An aspartate at the end of a helix dominates this site: the binder's longest heavy-chain loop runs past it, holding it through the loop's own backbone. The target is an MmcQ/YjbR family DNA-binding protein, perhaps only one domain of it, and the binder is an antibody variable fragment.

Target: MADWYDVARIAAALPETDEQTPRTWRVRKKRIAWERPLRKADLAALGADAPTGDILGVRVSDEGVKLALVADDPAVYFTTPHFDGYPIVLIRLAAIEPDELEELVTEAWLTQAPATLVEKFLADVQ

Starting design: VH: EVQLEESGGGLVTPGGSLRLSCAASGYSINSKGMSWVRQTPEKRLEWVAFIKRDGSDTSYPDTVKGRFTISRDDAKNTLYLQMSSLQSEDTAMYYCTRGLILGSFYWGRGTTLTVSS VL: QAVVTQESALTTSPGETVTLTCRSSTGAVTEYHFANWVQEKPDHLFTGLIGATSYRHAGVPVRFSGSLIGGKAALTITGAQTEDEAIYFCALLYDKIFVFGGGTKLTVL

In silico complex, binder last:
């Protein structure tokens, strides 16, 4: 199971990614992952199904990816009406495996990083 | 690391029944939804069954609905496809795969079902 | 029932960029068709490459990318390699049922 140390470790391995605001990770100035606790409106919308514990918001490439993740693995991934139409998925941090978290955060980075930085990163990992 | 191995295929006469199995290793089958896909002799791929990770929902195309049942045994880390009222058009190579709407990198190697008189 | 159509065959060369397309008989392909791309190599070796239009599965080389182009789902291989010679199937979701295309045979010469 993953925790905030895992998120920080994964993000630290990604080029030009920083945590200038606690538990918010950005490549250059673009947010890829952040702590996103449920707000009152979220709790009202989710009702008895509202997860407890630490919640990570992660950028995905589009809303279709978000919907597929939620449909395929609702124990890990969810959303709220606040995020309808936005390419952002919410993650129950204690429920995701660290290897899966690494894949997801890396994909978020790939979608937000400048093209030249992405090309260098992919060349180095290949 | 993740491996899926189908078994239980064979030769069956029309109207017969057979159960396919898919043994998983390198992950727990209750961590993701699972699917069965078949490739016909004409090389067409057809999705045939889906089960959610908790077993709460299953889905089938009309061509197999009522004849095929997907199930899982979490203790044995094994996915099943129970097939009945088999017809010649069910002849295919059957694959299990991890995932449903998002799909998955991991597919099994397949097991062959032949329905013939 | 919806029909999913792919090019029957394409030929490319090592280092070239090639794009495979996936068309729906019902109209434009959208993100709500959740396009999947699957690779078949000899001896019935199937690998899922892309899901939900653009999600690259772990283990898939980054030269593979998925998108929507001109109302079709597209699989682009940027810098094709000889090992990319394979059959590529797309699948689109209709009413909780995936429908596969007929597959595109990609030759890399």
């Amino acid at each position: 199971m993953a925790d905030w140390y895992d998120v920080a470790r994964i993000a630290a391995a990604l080029p030009e990614t920083d945590e200038q605001t606690p538990r918010t990770w950005r490549v250059r100035k673009k947010r890829i992952a952040w702590e996103r606790p449920l707000r009152k409106a979220d709790l009202a919308a989710l009702g008895a199904d509202a997860p407890t514990g630490d919640i990570l918001g992660v950028r995905v490439s589009d809303e279709g990816v978000k919907l597929a993740l939620v449909a395929d693995d609702p124990a890990v991934y969810f959303t709220t009406p606040h995020f309808d139409g936005y390419p952002i998925v919410l993650i129950r941090l204690a429920a995701i495996e660290p290897d899966e978290l690494e894949e997801l955060v890396t994909e978020a980075w790939l979608t937000q990083a400048p093209a030249t930085l992405v090309e260098k990163f992919l060349a180095d990992v290949q | 690391e993740v491996q899926l191995e189908e078994s239980g295929g064979g030769l069956v006469t029309p109207g017969g029944s057979l159960r396919l199995s898919c043994a998983a290793s390198g992950y727990s089958i209750n961590s993701k939804g699972m699917s069965w896909v078949r490739q016909t002799p004409e090389k067409r791929l057809e999705w045939v069954a889906f089960i959610k990770r908790d077993g709460s929902d299953t889905s089938y195309p009309d061509t197999v609905k009522g004849r095929f049942t997907i199930s899982r045994d979490d203790a044995k880390n094994t996915l099943y496809l129970q097939m009945s009222s088999l017809q010649s058009e069910d002849t295919a190579m059957y694959y299990c795969t991890r995932g449903l709407i998002l799909g998955s990198f991991y597919w099994g190697r397949g097991t062959t079902l032949t329905v013939s008189s | 029932q919806a029909v999913v159509t792919q090019e029957s065959a394409l030929t490319t060369s090592p280092g070239e960029t090639v794009t495979l397309t996936c068309r729906s008989s019902t109209g434009a392909v959208t993100e709500y068709h959740f396009a999947n791309w699957v690779q078949e190599k000899p001896d019935h070796l199937f690998t899922g490459l892309i899901g939900a239009t653009s999600y690259r599965h772990a283990g898939v080389p980054v030269r593979f990318s998925g998108s929507l182009i001109g109302g079709k789902a597209a699989l682009t291989i940027t810098g094709a390699q000889t090992e990319d010679e394979a059959i590529y199937f797309c699948a689109l979701l209709y009413d909780k049922i995936f429908v596969f295309g007929g597959g595109t045979k990609l030759t890399v010469l």

Numbering runs sequentially along each chain shown, and residues named without a chain belong to the target. The aspartate is Asp72. In the starting model, heavy-chain Leu100, Ile101 and Leu102 (CDR-H3) bonded to it through their backbones, while Ile101 and Leu102 also covered Ala68. Heavy-chain Lys32 (CDR-H1) paired with Asp73 and Glu100. The light chain covered the neighboring helix surface around Val65 and Leu67. All structures and binding effects here were computed, and only experiments could confirm them. A variant became the new baseline only if it was predicted to bind better; otherwise all its mutations were dropped.

Trial 1 combined heavy-chain Gly103Phe with light-chain Ala52Leu and Ala58Val. Binding to the target was examined for this variant, and the predicted result was a large loss relative to the baseline. In CDR-L2, Ala52 had rested on Val65 and Ala58 on Glu103; Gly103, in CDR-H3, lay near Asp72. The variant's placement was too uncertain to read new contacts. All three side chains grew, so crowding is a plausible reason.

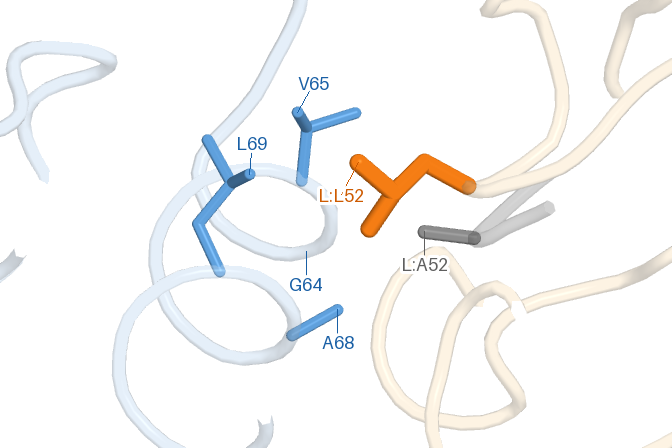
Light-chain Ala52Leu near Gly64, Val65, Ala68 and Leu69, laid onto the earlier pose, with the old side chain gray, the new one orange and the target blue. Here and below, any dashes link polar atoms that lie close in one sampled model; the text follows the consensus of the predictions, so the two can differ.

Trial 2 joined heavy-chain Leu100Val to light-chain Tyr32Phe + Ala52Pro. Against the baseline, it was predicted to leave a much poorer binder. Light-chain Tyr32, in CDR-L1, had hydrogen-bonded to Glu63 and covered Leu67. Phenylalanine keeps the ring but lacks the hydroxyl, so losing that polar contact may have contributed. The model could not place the variant reliably, and the three effects cannot be separated.

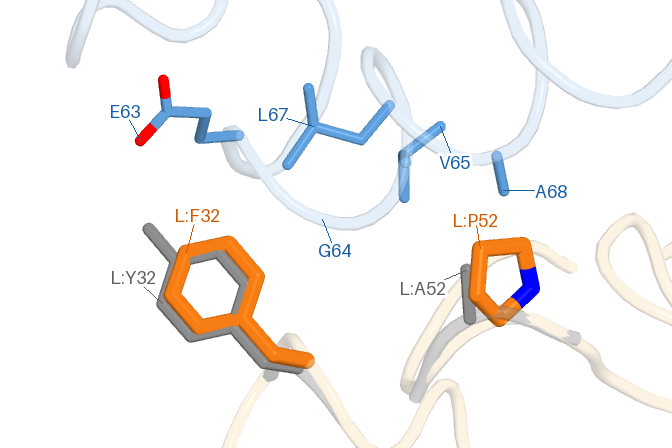
Light-chain Ala52Pro and Tyr32Phe, laid onto the earlier pose, near Glu63, Gly64, Val65, Leu67 and Ala68.

Trial 3 tested heavy-chain Leu100Ile with light-chain Tyr55Met + Arg56Tyr. Predicted affinity was severely compromised. In CDR-L2, Tyr55 had covered Val65 and Arg56 had formed a salt bridge with Glu107. Tyrosine has no positive charge with which to replace that bridge, a likely part of the loss. No dependable arrangement emerged for the new side chains.

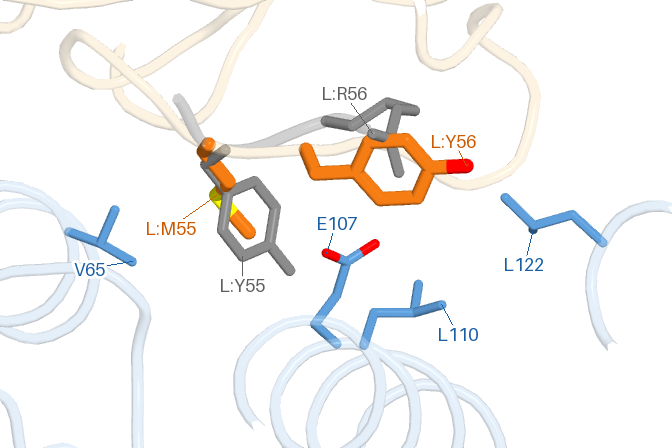
Light-chain Tyr55Met and Arg56Tyr near Val65, Glu107, Leu110 and Leu122.

Trial 4 brought together heavy-chain Leu100Phe + Phe105Lys and light-chain Tyr55Phe. Binding was predicted to improve over the baseline, and all three mutations were carried forward. Heavy-chain Phe100 kept the backbone bond to Asp72 but not leucine's side-chain contact there; position 105 touched nothing before or after. Light-chain Phe55 still covered Val65 and added Leu69 and Leu104. A ring without a hydroxyl probably suits that greasy patch, though the gain cannot be credited to one mutation.

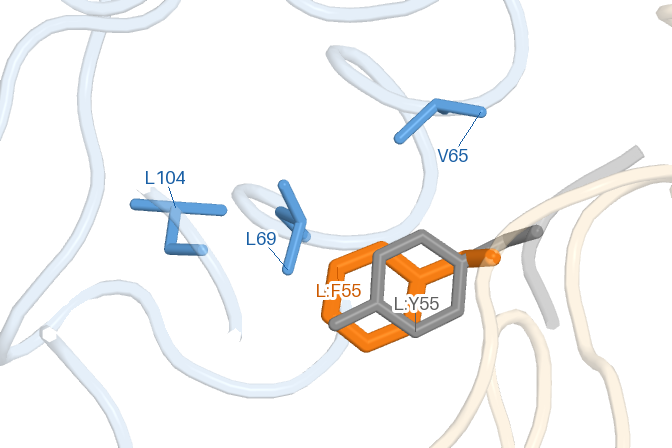
Light-chain Tyr55Phe near Val65, Leu69 and Leu104.

Trial 5 changed three heavy-chain residues: Ser28Lys + Phe100Arg + Ile101Ala. The modeled complex suggested much looser binding than the baseline's. Lys28, in CDR-H1, came only marginally near Glu97. Arg100 kept the backbone bond to Asp72, as did Ala101, but Ala101 lost Ile101's contact with Ala71. The smaller side chain probably filled less of that surface. The whole pose also moved, and heavy-chain Gly103 lost its backbone bond to Asp72.

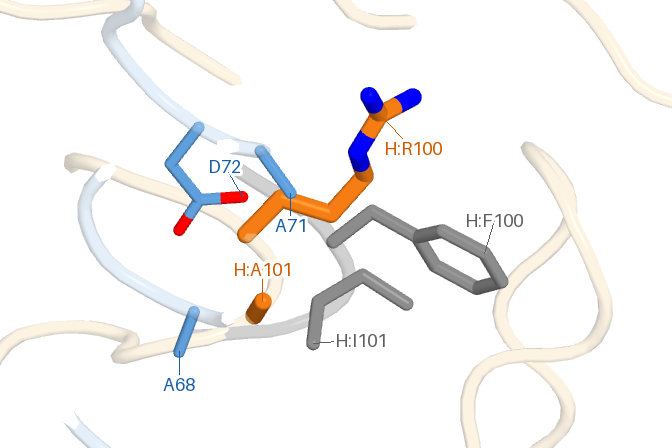
Heavy-chain Ile101Ala and Phe100Arg near Ala68, Ala71 and Asp72.

Trial 6 altered the light chain alone, with Glu31Ile + Tyr32Gly + Tyr94Asp. Binding was predicted to come out weaker than the baseline's. In CDR-L1, Glu31 sat uncomfortably close to the like-charged Asp62 and Glu63, yet also bonded to the backbone of Glu63 and Gly64. Ile31 kept only contact with Gly64. Gly32 has no side chain to replace tyrosine's contacts with Glu63 and Leu67, a likely cost. Position 94, in CDR-L3, made no steady contact either way.

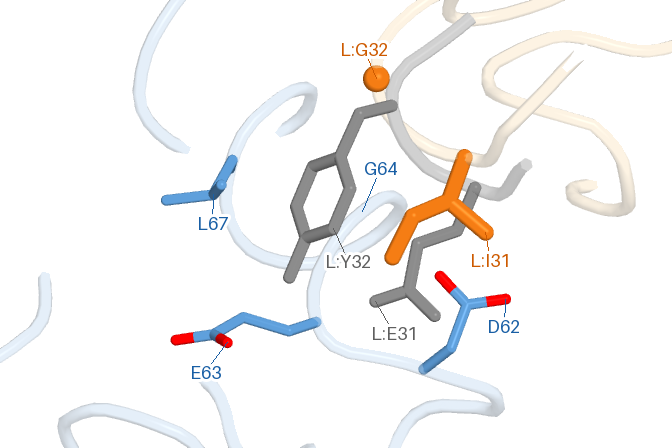
Light-chain Glu31Ile and Tyr32Gly near Asp62, Glu63, Gly64 and Leu67.

Trial 7 paired heavy-chain Leu102Ser with light-chain Tyr32Ile + Arg56Gln. The predicted result was a large loss relative to the baseline. Leu102 had covered Ala68, Leu69 and Asp72; small, polar serine probably suits that largely apolar surface poorly. The mutations also put at risk tyrosine's contacts with Glu63 and Leu67 and arginine's salt bridge with Glu107, but the new pose was too uncertain to show what survived.

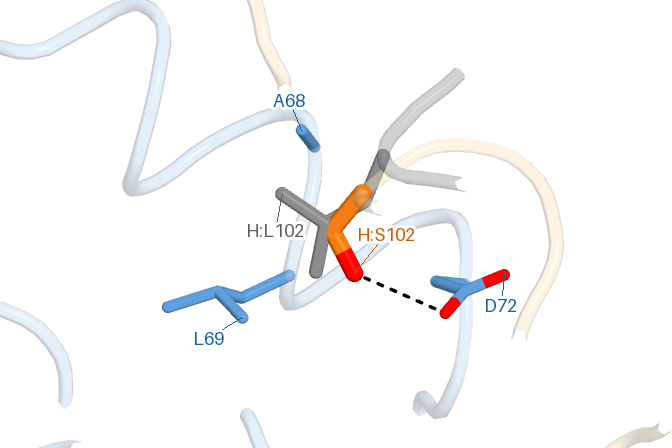
Heavy-chain Leu102Ser near Ala68, Leu69 and Asp72.

Trial 8 made two light-chain mutations, Glu31Asn + Ala58Asn. Against the baseline, the variant was predicted to be a poorer binder. Asn31 removed the negative charge and hydrogen-bonded to Asp62, but lost glutamate's contacts with Glu63 and Gly64. Asn58 still rested on Glu103. Those lost contacts may have outweighed the charge relief; heavy-chain Ile101 also let go of Ala71.

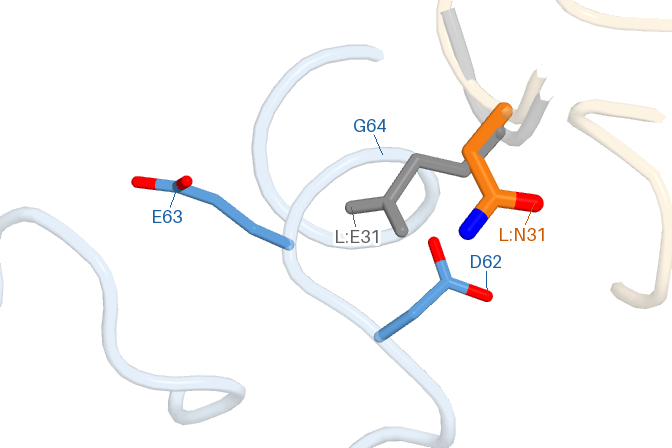
Light-chain Glu31Asn near Asp62, Glu63 and Gly64.

Trial 9 joined heavy-chain Arg53Lys to light-chain Phe34Tyr + Arg56Phe. Predicted affinity was again severely compromised. Arg53, in CDR-H2, had rested on Ala75, and light-chain Phe34, in CDR-L1, had covered Gly64, Leu67 and Ala68. Tyrosine's added hydroxyl may be unwelcome against that apolar patch. Phe56 could not preserve arginine's charge pairing with Glu107, and the model gave no reliable view of the new contacts.

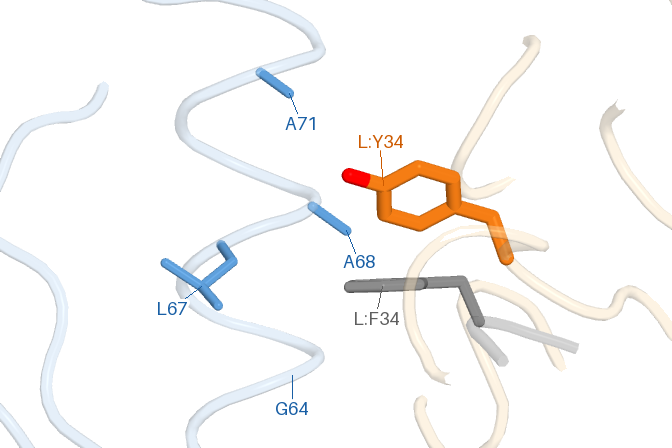
Light-chain Phe34Tyr near Gly64, Leu67, Ala68 and Ala71.

Trial 10 combined heavy-chain Lys52Gln with light-chain Ala58Gly. Binding was predicted to improve over the baseline, and both mutations were kept. In CDR-H2, Lys52 had made no steady contact, whereas Gln52's side chain hydrogen-bonded to the backbone of Ala71. Gly58 gave up most of alanine's contact with Glu103. The new bond is a plausible source of the gain, but the pair was not tested apart.

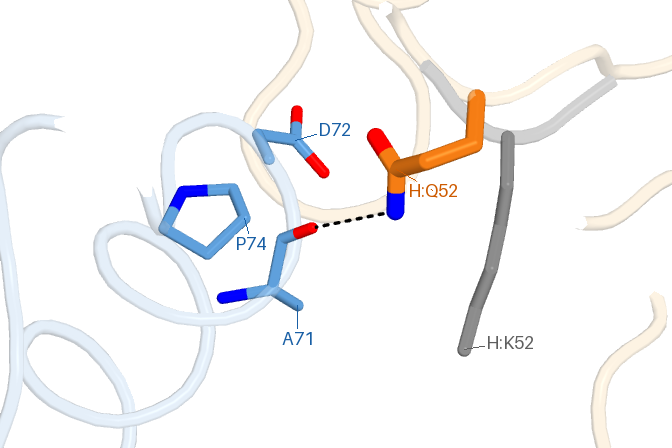
Heavy-chain Lys52Gln near Ala71, Asp72 and Pro74.

Trial 11 put heavy-chain Ile101Gly alongside light-chain His57Phe + Phe98Pro. The modeled complex suggested much looser binding than the baseline's. Ile101 had covered Ala68 and Ala71, and glycine has no side chain to do so. Neither light-chain position had touched the target steadily, though proline may have disturbed the loop's shape. With no trustworthy placement, the causes remain mixed.

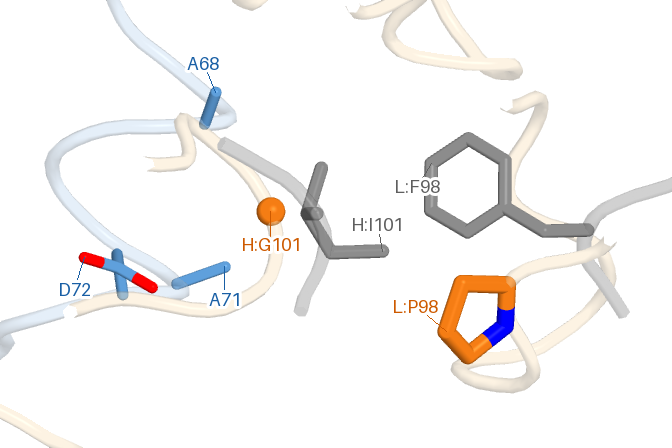
Heavy-chain Ile101Gly and light-chain Phe98Pro, with Ala68, Ala71 and Asp72 drawn.

Trial 12 tested heavy-chain Ser31Leu + Arg53Phe with light-chain Arg56Pro. Binding was predicted to come out about equal to the baseline's, so none was carried forward. Leu31 reached Ala75 and Ala95, and Phe53 covered Pro74 and Ala75. Pro56 lost the salt bridge with Glu107, and heavy-chain Lys32 lost its bridge to Asp73, while heavy-chain Arg98 gained bridges to Asp73 and Glu100. These gains and losses may have offset one another.

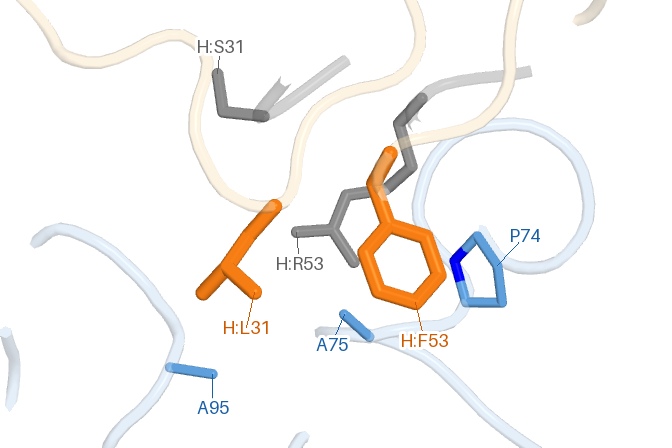
Heavy-chain Ser31Leu and Arg53Phe near Pro74, Ala75 and Ala95.

Trial 13 changed the heavy chain at Gly33Ser + Ile101Ala + Gly103Ser. The predicted result was a large loss relative to the baseline. Ala101 again lost the contact with Ala71, and Ser103 lost glycine's backbone bond to Asp72. Position 33 stayed on the fringe of Asp72. Losing both contacts probably hurt, although light-chain Glu31 also gave up several of its own.

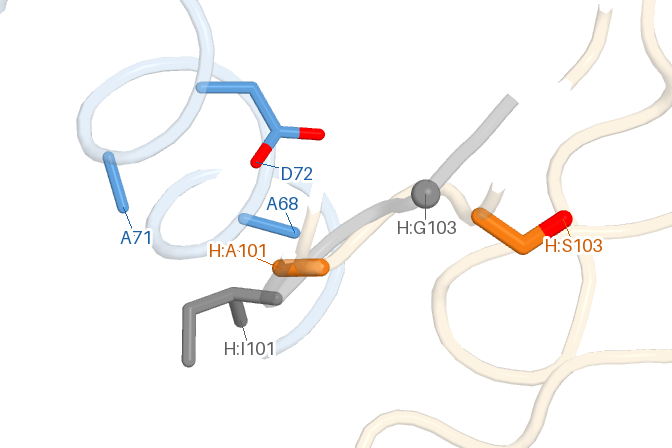
Heavy-chain Ile101Ala and Gly103Ser near Ala68, Ala71 and Asp72.

Trial 14 combined heavy-chain Leu102Tyr with light-chain Phe34Ser + Arg56Trp. Against the baseline, it was predicted to leave a much poorer binder. Tyr102 retained leucine's listed contacts, but Ser34 kept only a faint touch on Ala68, and Trp56 lost the bridge to Glu107. Replacing a large aromatic ring with small, polar serine likely left the patch poorly covered. A new salt bridge from heavy-chain Arg53 to Asp73 did not compensate.

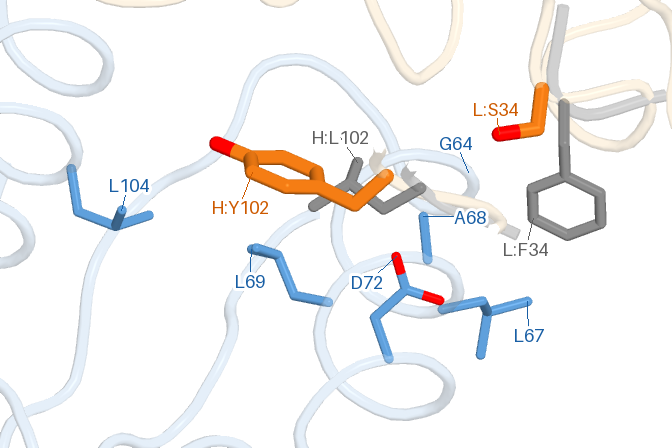
Heavy-chain Leu102Tyr and light-chain Phe34Ser, with Gly64, Leu67, Ala68, Leu69, Asp72 and Leu104 drawn.

Trial 15 joined heavy-chain Ser31Leu to light-chain Glu31Leu + Leu93Phe. Predicted affinity was improved, and all three mutations entered the baseline. Light-chain Leu31 gave up glutamate's bonds but still covered Asp62, without a negative charge facing acidic neighbors. That relief may have helped, though it had not sufficed in trials 6 and 8, where other mutations came along. Heavy-chain Leu31 made only marginal contacts, Phe93 made none, and heavy-chain Arg53 gained a bridge to Asp73.

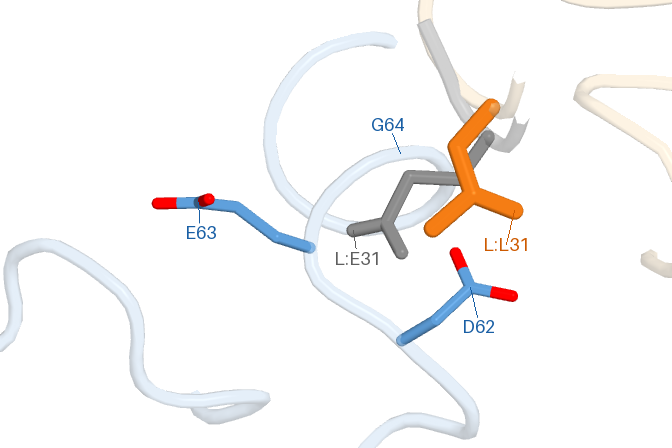
Light-chain Glu31Leu near Asp62, Glu63 and Gly64.

Trial 16 altered CDR-H3 at Gly99Ala + Phe100Glu + Leu102Met. Binding was predicted to deteriorate versus the baseline. Glu100 lost the backbone bond to Asp72 and brought a second negative charge beside it, a likely penalty. Met102 kept its own backbone bond and reached Val65, but heavy-chain Gln52 lost its bond to Ala71.

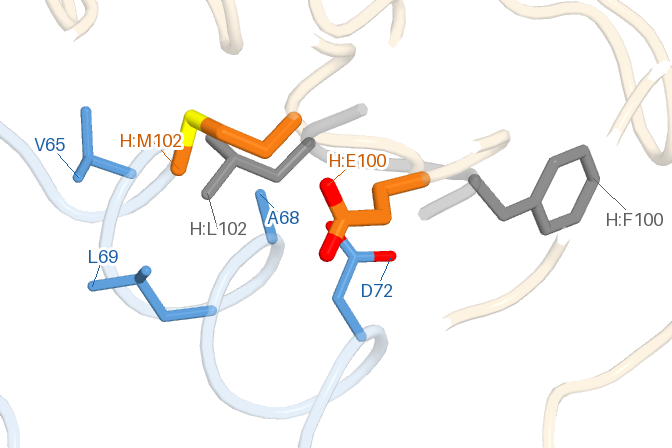
Heavy-chain Leu102Met and Phe100Glu near Val65, Ala68, Leu69 and Asp72.

Trial 17 tested heavy-chain Leu31Ser + Ile101Ala. The modeled complex suggested looser binding than the baseline's. Ser31 rested on Glu97, but Ala101 once more missed Ala71, and heavy-chain Gly103 lost its backbone bond to Asp72. Reduced apolar coverage is a reasonable explanation, though the return to serine may also have mattered.

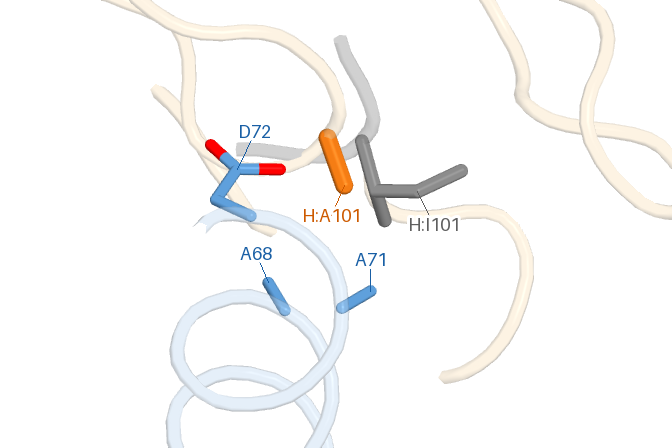
Heavy-chain Ile101Ala near Ala68, Ala71 and Asp72.

The variant from trial 15 therefore remained the overall best, predicted to bind far better than the starting design.

Final design: VH: EVQLEESGGGLVTPGGSLRLSCAASGYSINLKGMSWVRQTPEKRLEWVAFIQRDGSDTSYPDTVKGRFTISRDDAKNTLYLQMSSLQSEDTAMYYCTRGFILGSKYWGRGTTLTVSS VL: QAVVTQESALTTSPGETVTLTCRSSTGAVTLYHFANWVQEKPDHLFTGLIGATSFRHGGVPVRFSGSLIGGKAALTITGAQTEDEAIYFCALFYDKIFVFGGGTKLTVL

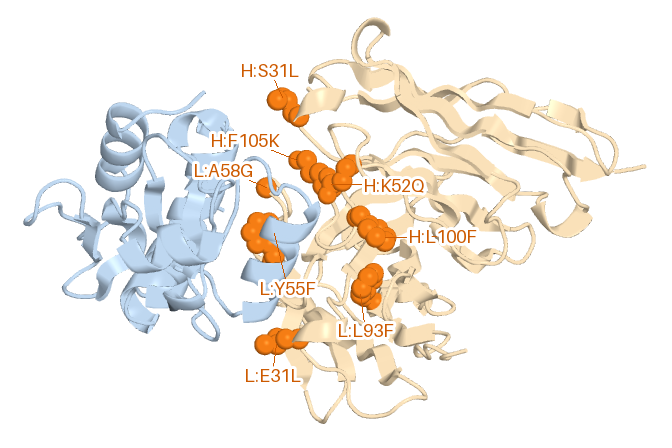
The whole final complex, with the target pale blue, the binder pale orange and side chains that differ from the start shown as orange spheres.

The predictions favor a CDR-H3 that holds Asp72 through its backbone while heavy-chain Ile101 and Leu102 cover Ala68 and its neighbors. Every smaller residue tried at 101 accompanied a loss, as did every replacement of Leu102, though always with other mutations. At heavy-chain 100, phenylalanine appeared in a gain, while valine, isoleucine, arginine and glutamate appeared in losses; an acid beside Asp72 looks especially unwise. Glycine seems the safer choice at 103.

On the light chain, the favored pattern is tyrosine at 32, phenylalanine at 34 and 55, and small alanine at 52. At 31, leucine accompanied a gain, but isoleucine and asparagine did not, so removing the charge is no guarantee. Arg56 pairs sensibly with Glu107, yet proline there came with parity, so that bridge may be replaceable. Heavy-chain Gln52 offers a useful polar contact with Ala71's backbone. Heavy-chain Lys32 matches the acidic pair Asp73 and Glu100, but it was never varied, so its importance remains an inference.